The target is the peptidase propeptide and YPEB domain-containing protein of Roseibium suaedae.

Target sequence: MQMAKADDDDHERARRAVETEQVRPLAEILAKVRPSLPGRIIGTEFEEDDGRYIYEFKVISPNGRLRELHVDATSGEILSEEDD

Starting nanobody, numbered sequentially along the chain: QVQLVESGGGLVQAGGSLRLSCAASGATFSLLDMTWFRQAPGKEREFVAAVDSDDGDTTYLPSVKGRFTISRDNAKNTVYLQMSSLKPEDTAVYYCGGLRLSGSGLPAGEQYWGQGTQVTVSS

The predicted pose of the binder on its target:
Amino acid sequence: MQMAKADDDDHERARRAVETEQVRPLAEILAKVRPSLPGRIIGTEFEEDDGRYIYEFKVISPNGRLRELHVDATSGEILSEEDD
Amino acid sequence: QVQLVESGGGLVQAGGSLRLSCAASGATFSLLDMTWFRQAPGKEREFVAAVDSDDGDTTYLPSVKGRFTISRDNAKNTVYLQMSSLKPEDTAVYYCGGLRLSGSGLPAGEQYWGQGTQVTVSS
């Protein structure tokens, strides 16, 4: 079984991306997306896909359903929302 | 730097109870939203329960609601999962997770995982 150990790598990539102004800090992204969240954030990931930076939020709705939001880390726009 | 350590797992007969503990070392436990996940062999990791650092609000996986209770004790830096009416399908490794989104200063927030504790429910 592969154990996820992406936290340190995610933090470092995100820090560098913020330092080079390629993405907004997490606090700014959260302020923009919180009104649209369908529940509580219980996990985050930071991804780079073909030069595009994405915050993934794992969100648990009040009824216990797990959702995943993909947010453009540069613009703060919600790109997609799906069941996890 | 936060470290999470789970304990309390074991072998129990169906219908039985267990109390899992997740002890945190670190100065920021009260700021962490705490979550229990579980993973059975060959299956994806599954959300079980969460408790908010802010107001202590809780959320449960529907199949465990009414049987499992998550709670936290900030004075002891510990989150608990009280499990009752256990079923064989509850057999899994249970993981404790902690998340701090605000105030961390880190671009992706602070996210921590424990090593897991095995729960085996026999019929």

All structures here are computed, and every statement about binding is inferred from them rather than measured.

The first trial introduces D57F, L99F and L101P. In CDR2, D57 forms a salt bridge and a backbone hydrogen bond with target R40. In CDR3, L99 lies against target I41 and I42, and L101 against target L30 and I41. Within the binder, these changes sharply decrease predicted affinity, and the starting design remains the current lead. The variant cannot be placed reliably on the target. Losing a charge pair while reshaping a hydrophobic contact may be too disruptive.

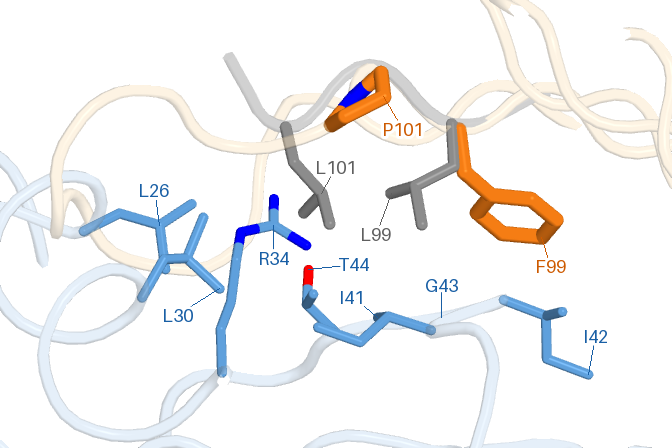
L101P and L99F laid onto the earlier pose near target L30, I41 and I42, with old side chains gray, new ones orange and target residues blue. In every panel, a dashed line is a polar contact in that particular model; a bond that most other predictions lack is treated as absent in the text.

Trial 2 pairs G109S with Y112K, both in CDR3. The G109 backbone hydrogen-bonds to target H11, while Y112 grazes target D7. Predicted binding strength seems far lower than for the current lead, and the pair is dropped. No dependable complex emerges. Lysine could in principle pair with D7, but the loop may need a backbone shape that glycine adopts more easily than serine.

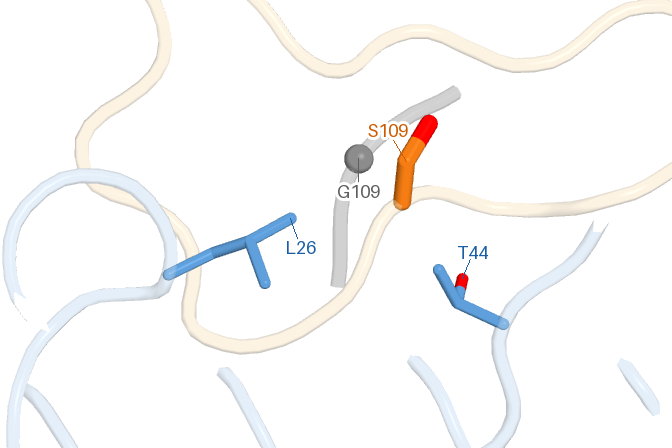
G109S with target L26 and T44.

Trial 3 combines G109S with D52E and T59V in CDR2. D52 lightly contacts target R40, T59 hydrogen-bonds to R40 and rests on target I60, and G109 bonds to target H11. The combination is a predicted loss for binding and is not kept. Its placement is uncertain. Valine resembles threonine in shape but lacks the hydroxyl, which may matter beside R40, although the glycine mutation could equally be responsible.

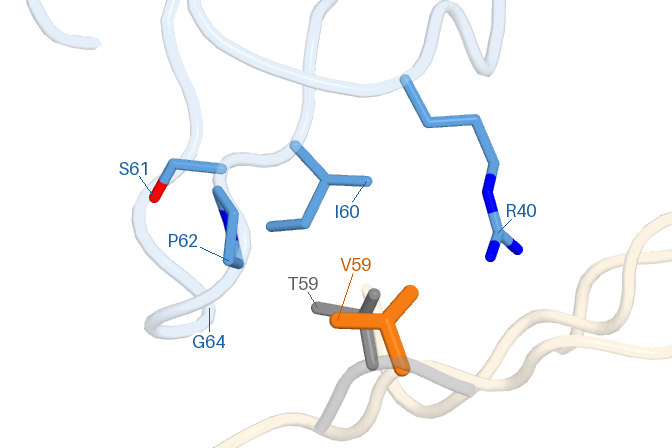
T59V with target R40, I60 and P62.

Trial 4 makes the CDR3 mutations L101F and L106F. L101 sits against target L30 and I41, whereas L106 only brushes target H11 and L26. Together the changes are expected to decrease affinity greatly, so the current lead stands. The model finds no convincing arrangement. A rigid aromatic ring may fit poorly where L101 lies between the target's helix and strand.

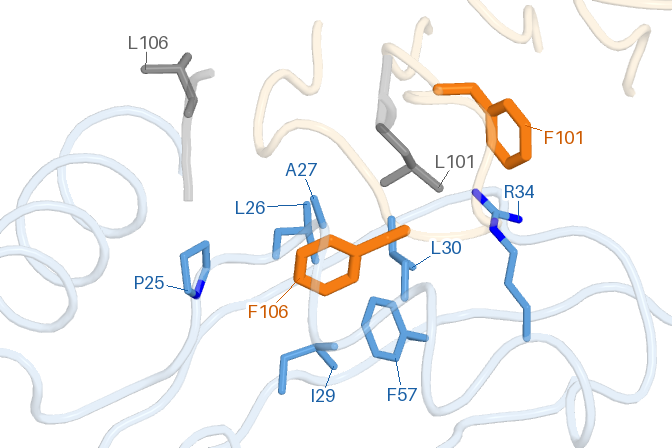
L101F and L106F laid onto the earlier pose near target L26, L30 and R34.

Trial 5 tests D52E, L101I and P107S. D52 is at the edge of target R40, and L101 contacts target L30 and I41. P107, in CDR3, rests on target A14, R15 and V18 and makes a backbone hydrogen bond to target Y55. Modelled binding appears much weaker than for the current lead, and none of the mutations is retained. The binding mode is unresolved. Isoleucine branches closer to the backbone than leucine and serine offers less nonpolar surface than proline, so either could loosen the fit.

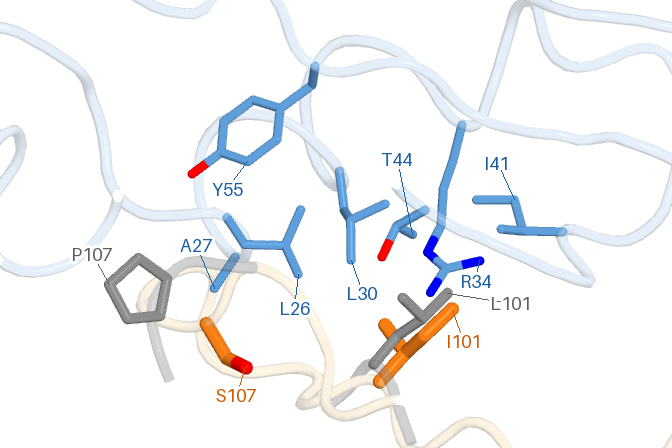
P107S and L101I laid onto the earlier pose near target L30, I41 and Y55.

Trial 6 joins T59D to L101F, replacing the threonine that meets target R40 and I60 and the leucine that meets target L30 and I41. The pair is a computed loss for binding and is discarded. No trustworthy contacts can be assigned. Aspartate might complement R40, but it would also bring charge beside the nonpolar I60, and the ring at binder position 101 is again suspect.

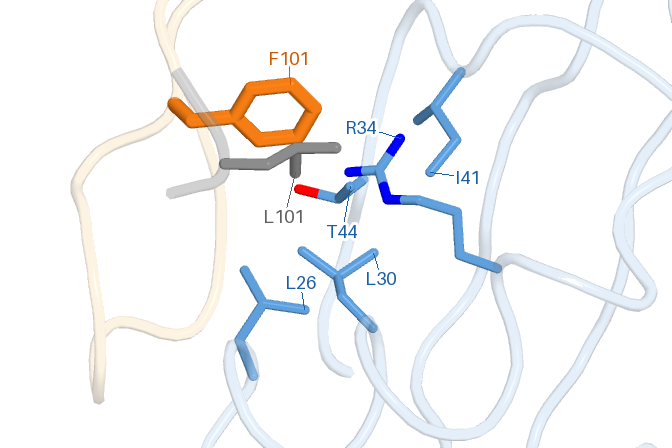
L101F with target L26, L30 and I41.

Trial 7 introduces D52R, L106F and Y112L. The original residues all make marginal contacts: D52 with target R40, L106 with target H11 and L26, and Y112 with target D7. These changes leave predicted affinity essentially unaltered, and the current lead is kept. R52 lies against R40 despite their like charges, while F106 and L112 make no lasting contact. Binder L99 gains target T44, and A108 takes over target A14 from P107. Binder D57 now rests against R40 but loses its backbone hydrogen bond there, as P107 does with target Y55. Gains and losses may cancel, and the tolerance of L106F here points toward L101F as the problem in trial 4.

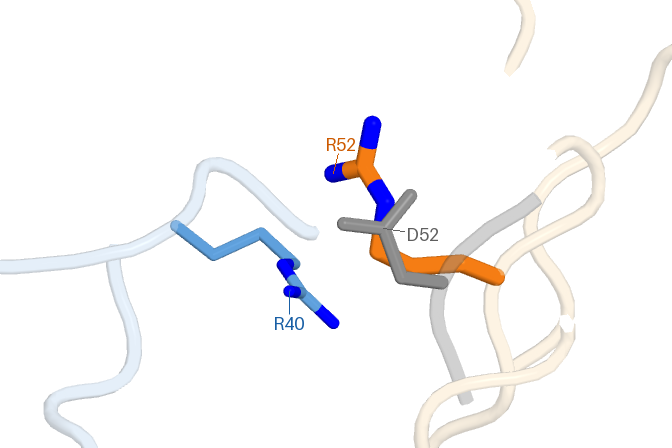
D52R with target R40.

Trial 8 combines L99F, at the contact with target I41 and I42, with Y112F, at the fringe near target D7. Predicted binding strength falls far below that of the current lead, and the variant is set aside. It has no well-defined position on the target. Since binder position 112 accepts leucine in trial 7, the likelier cause is a ring too bulky for the strand surface at position 99.

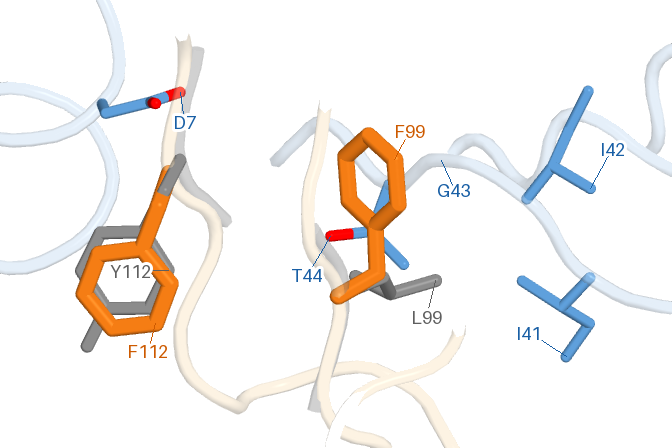
L99F and Y112F laid onto the earlier pose near target D7, I41 and I42.

Trial 9 makes L101T and P107Y. L101 covers target L30 and I41, and P107 meets target A14, R15, V18 and Y55. This is a predicted loss for binding, and the current lead is unchanged. The modelled complex is unreliable. Threonine may be too short and polar to replace the leucine, and tyrosine may crowd the target helix.

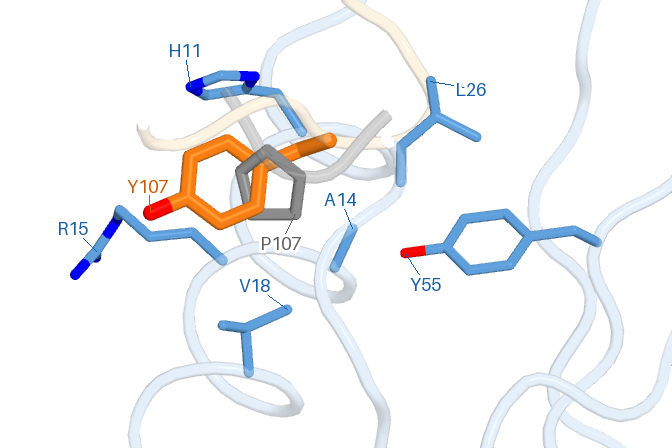
P107Y with target A14, R15, V18 and Y55.

Trial 10 tests L106R and Y112P, at residues that only skim the target, near H11 and L26 and near D7, respectively. The changes cause a large decrease in computed affinity and are not adopted. No credible pose results, and such slight original contacts do not explain the effect. Proline may distort the base of CDR3, or arginine may be unwelcome near target R15.

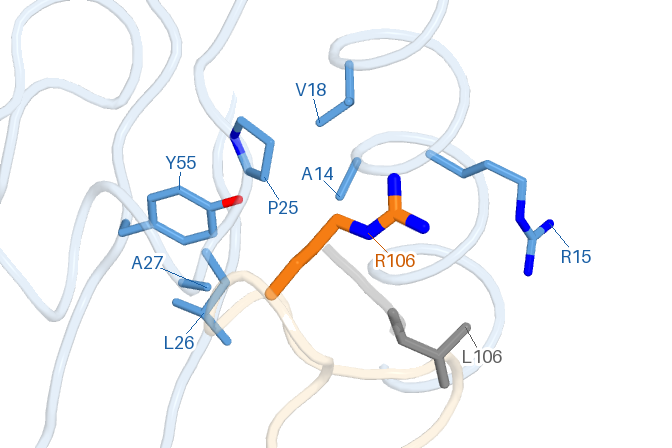
L106R laid onto the earlier pose near target R15, V18 and L26.

Trial 11 pairs P107G with A108L. P107 lies on the target helix at A14, R15 and V18 and bonds to target Y55, while A108 offers only a backbone hydrogen bond to target T44. Predicted binding strength seems higher than for the current lead, and this variant replaces it. L108 nestles among target D10, H11, A14, T44, E45, F46 and Y55, with backbone hydrogen bonds to H11 and T44. G107 keeps only glancing contacts, and binder W113 reaches target M3. Leucine probably fills a pocket between helix and sheet that alanine leaves empty. Glycine may let the loop settle there, but the two effects are not separated.

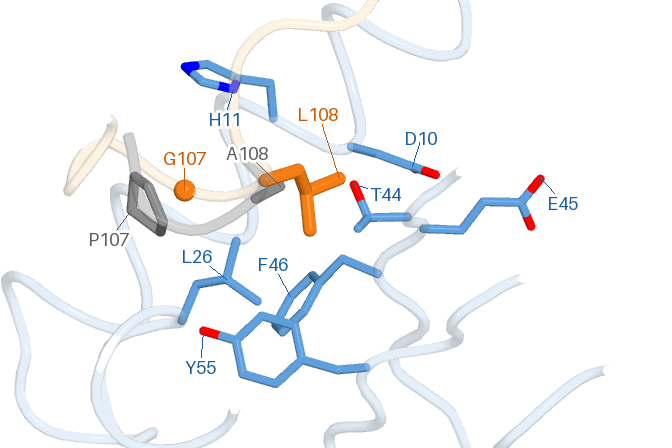
A108L and P107G with target D10, H11, T44, F46 and Y55.

Trial 12 introduces L106T and L108E. In the current lead, the L106 backbone hydrogen-bonds to target H11, and L108 occupies the pocket beside target F46 and Y55. The pair is an expected loss for binding and is rejected. The variant does not dock with any certainty. Glutamate would put a negative charge in a partly nonpolar site bordered by target D10 and E45, a plausible source of the loss.

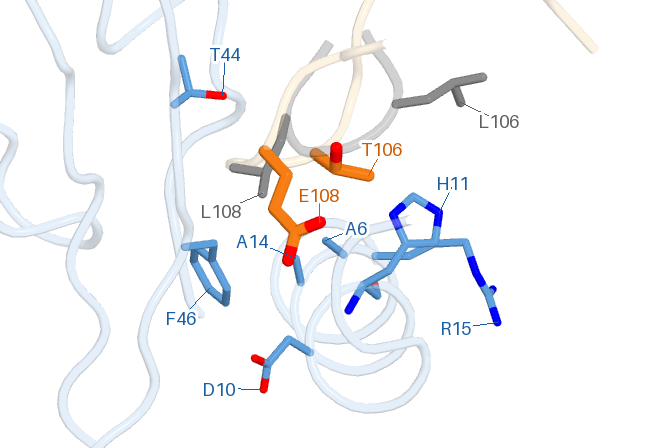
L108E and L106T with target D10, H11, T44 and F46.

Trial 13 combines L101I, at the contact with target L30 and I41, with L108F, in the pocket lined by target A14, F46 and Y55. These changes markedly decrease predicted affinity, so both leucines stay. The new contacts cannot be established. Both replacements are hydrophobic, which suggests that shape matters at one or both sites.

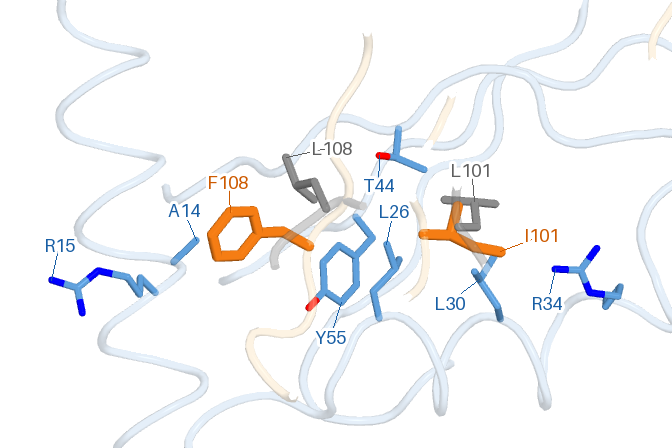
L108F and L101I with target A14, L30, T44 and Y55.

Trial 14 makes T35K in CDR1 and D52F in CDR2. T35 scarcely reaches target I42, while D52 in the current lead lies against target R40 and forms a salt bridge with it. Modelled binding appears stronger, and the variant becomes the current lead. K35 runs along I42 and hydrogen-bonds to its backbone. F52 contacts both R40 and I42, and binder D55 picks up a salt bridge to R40. The gain may come from covering I42 more fully while a neighboring aspartate preserves the charge pairing, though neither mutation is tested alone.

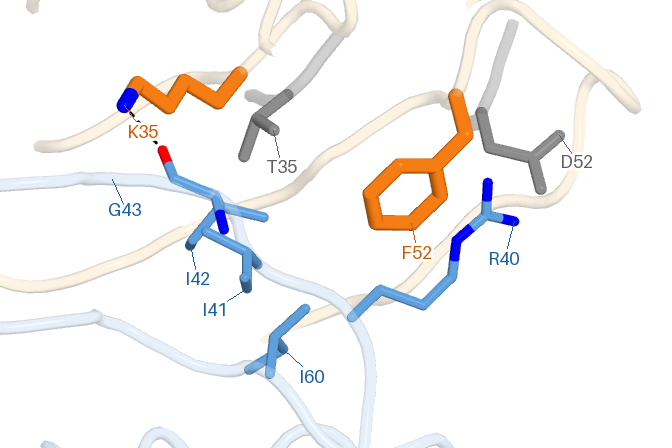
D52F and T35K with target R40, I41 and I42.

Trial 15 tests L99I, S104A and L106P, all in CDR3. L99 contacts target I41 and I42, S104 has no persistent partner, and L106 now leans on target R15. The set is a predicted gain for binding and is carried forward. I99 lies over target I42 and G43, A104 still has no stable contact, and P106 stays on R15. These small differences do not readily explain the gain. Isoleucine may suit the flat strand surface, or proline may hold the loop in its bound shape.

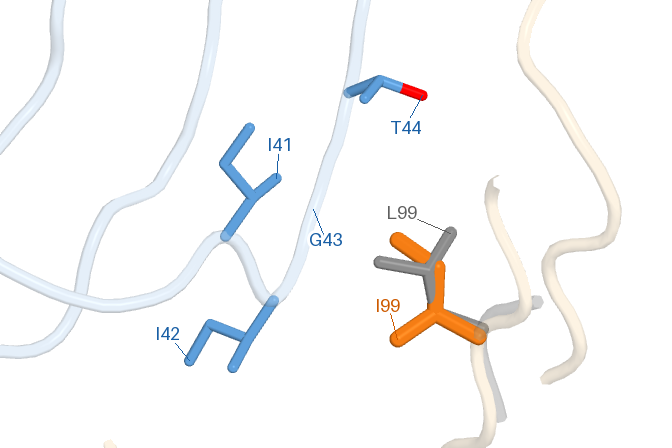
L99I with target I41, I42 and G43.

Trial 16 pairs T59N with L108F. T59 now rests on target I60 and P62, and L108 fills the pocket between helix and sheet. The changes decrease expected affinity, and the current lead is retained. The binder shifts, with F108 lying outside the pocket against target L26, A27 and L30. N59 keeps I60 and hydrogen-bonds to the backbone of target S61. New contacts appear, including binder E110 with target H11, but binder F37, L101 and P106 lose target L66, L30 and R15, respectively. The ring is probably too large for the pocket, consistent with trial 13.

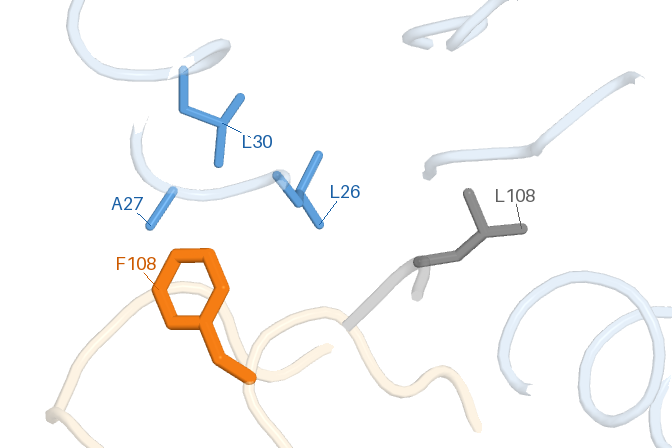
L108F with target L26, A27 and L30, the earlier binder laid onto the new pose.

Trial 17 introduces D55E, I99Y and Q111G. D55 forms a salt bridge with target R40, and I99 covers target I42 and G43. Q111, in CDR3, lies against target T44 and hydrogen-bonds to its side chain and backbone. Predicted binding strength seems far lower than for the current lead, and the mutations are dropped. No reliable complex is obtained. Glycine cannot supply the glutamine's side-chain bonds, and tyrosine may crowd binder position 99 as phenylalanine appears to.

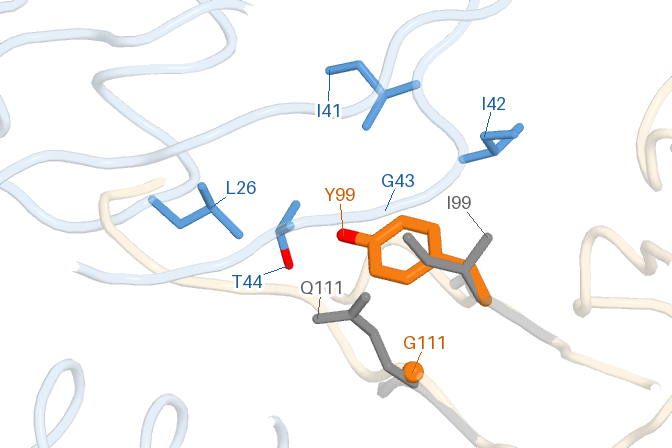
I99Y and Q111G laid onto the earlier pose near target I42, G43 and T44.

Trial 18 combines F52H, at the contact with target R40 and I42, with L108M, in the pocket beside target F46 and Y55. The pair is a large computed loss for binding and is not kept. Its orientation on the target is uncertain. Histidine is more polar than phenylalanine and may cover I42 less well, while flexible, unbranched methionine may fill the pocket less snugly than leucine.

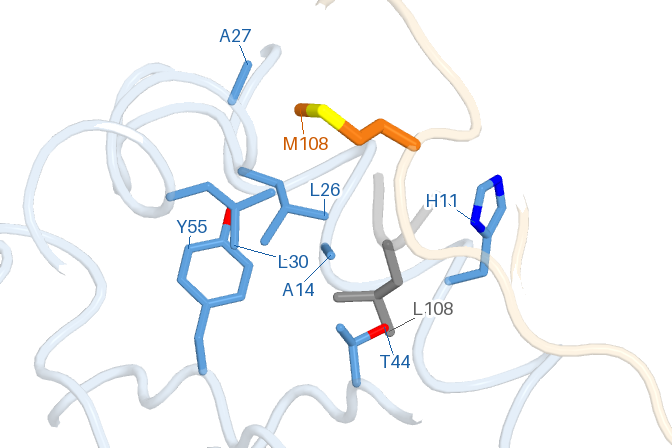
L108M laid onto the earlier pose near target H11, A14, T44 and Y55.

Trial 19 makes D54E, L101W and G107Y. D54, in CDR2, forms a salt bridge with target R40. L101 contacts target L30, I41 and T44, and G107 passes lightly by target H11, A14, R15 and L26. These changes greatly decrease predicted affinity, leaving the current lead in place. The model gives no firm placement. Large rings at both CDR3 positions could keep the loop from seating, although the longer acid may also contribute.

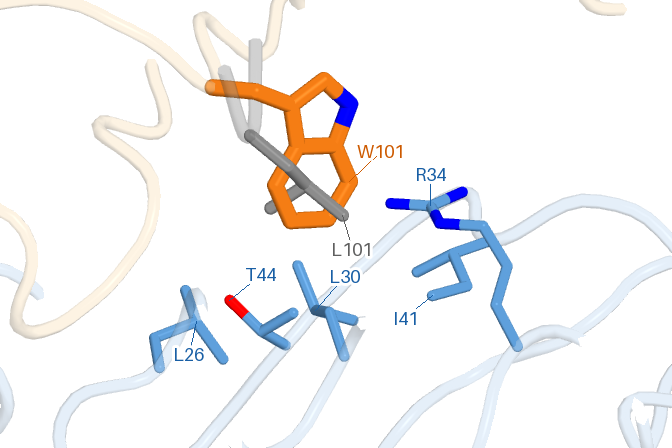
L101W with target L30, R34, I41 and T44.

The best design overall is that of trial 15, carrying T35K, D52F, L99I, S104A, L106P, P107G and A108L. It is predicted to bind far better than the starting nanobody, with moderate confidence in the modelled interface.

Final sequence: QVQLVESGGGLVQAGGSLRLSCAASGATFSLLDMKWFRQAPGKEREFVAAVFSDDGDTTYLPSVKGRFTISRDNAKNTVYLQMSSLKPEDTAVYYCGGIRLSGAGPGLGEQYWGQGTQVTVSS

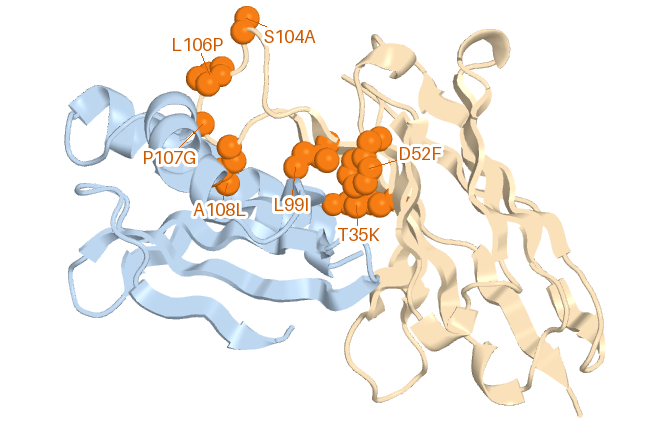
The final complex, with the target pale blue, the binder pale orange and side chains that differ from the start as orange spheres.

The predictions favor a binder that covers the target strand from R40 to T44 and reaches into the pocket among target H11, A14, F46 and Y55. That pocket appears to suit leucine at binder position 108, preceded by proline and glycine. Along the strand, the models favor aliphatic residues at binder positions 99 and 101, with Q111 hydrogen-bonding to target T44. Target I42 is surrounded by binder F37, F47, F52 and I99, while K35 bonds to its backbone. Target R40 is met by F52 and by the acidic D54 and D55. At the margins, binder T59 rests on target I60 and P62, and W113 hydrogen-bonds to target D7.

The predictions disfavor aromatic rings at binder positions 99, 101 and 108, tyrosine at 107, serine at 109, and glutamate or methionine at 108. Every variant replacing L101 or T59 also has weaker predicted binding. Because all trials change several residues together, these preferences are inferred from combinations and remain tentative for any single position.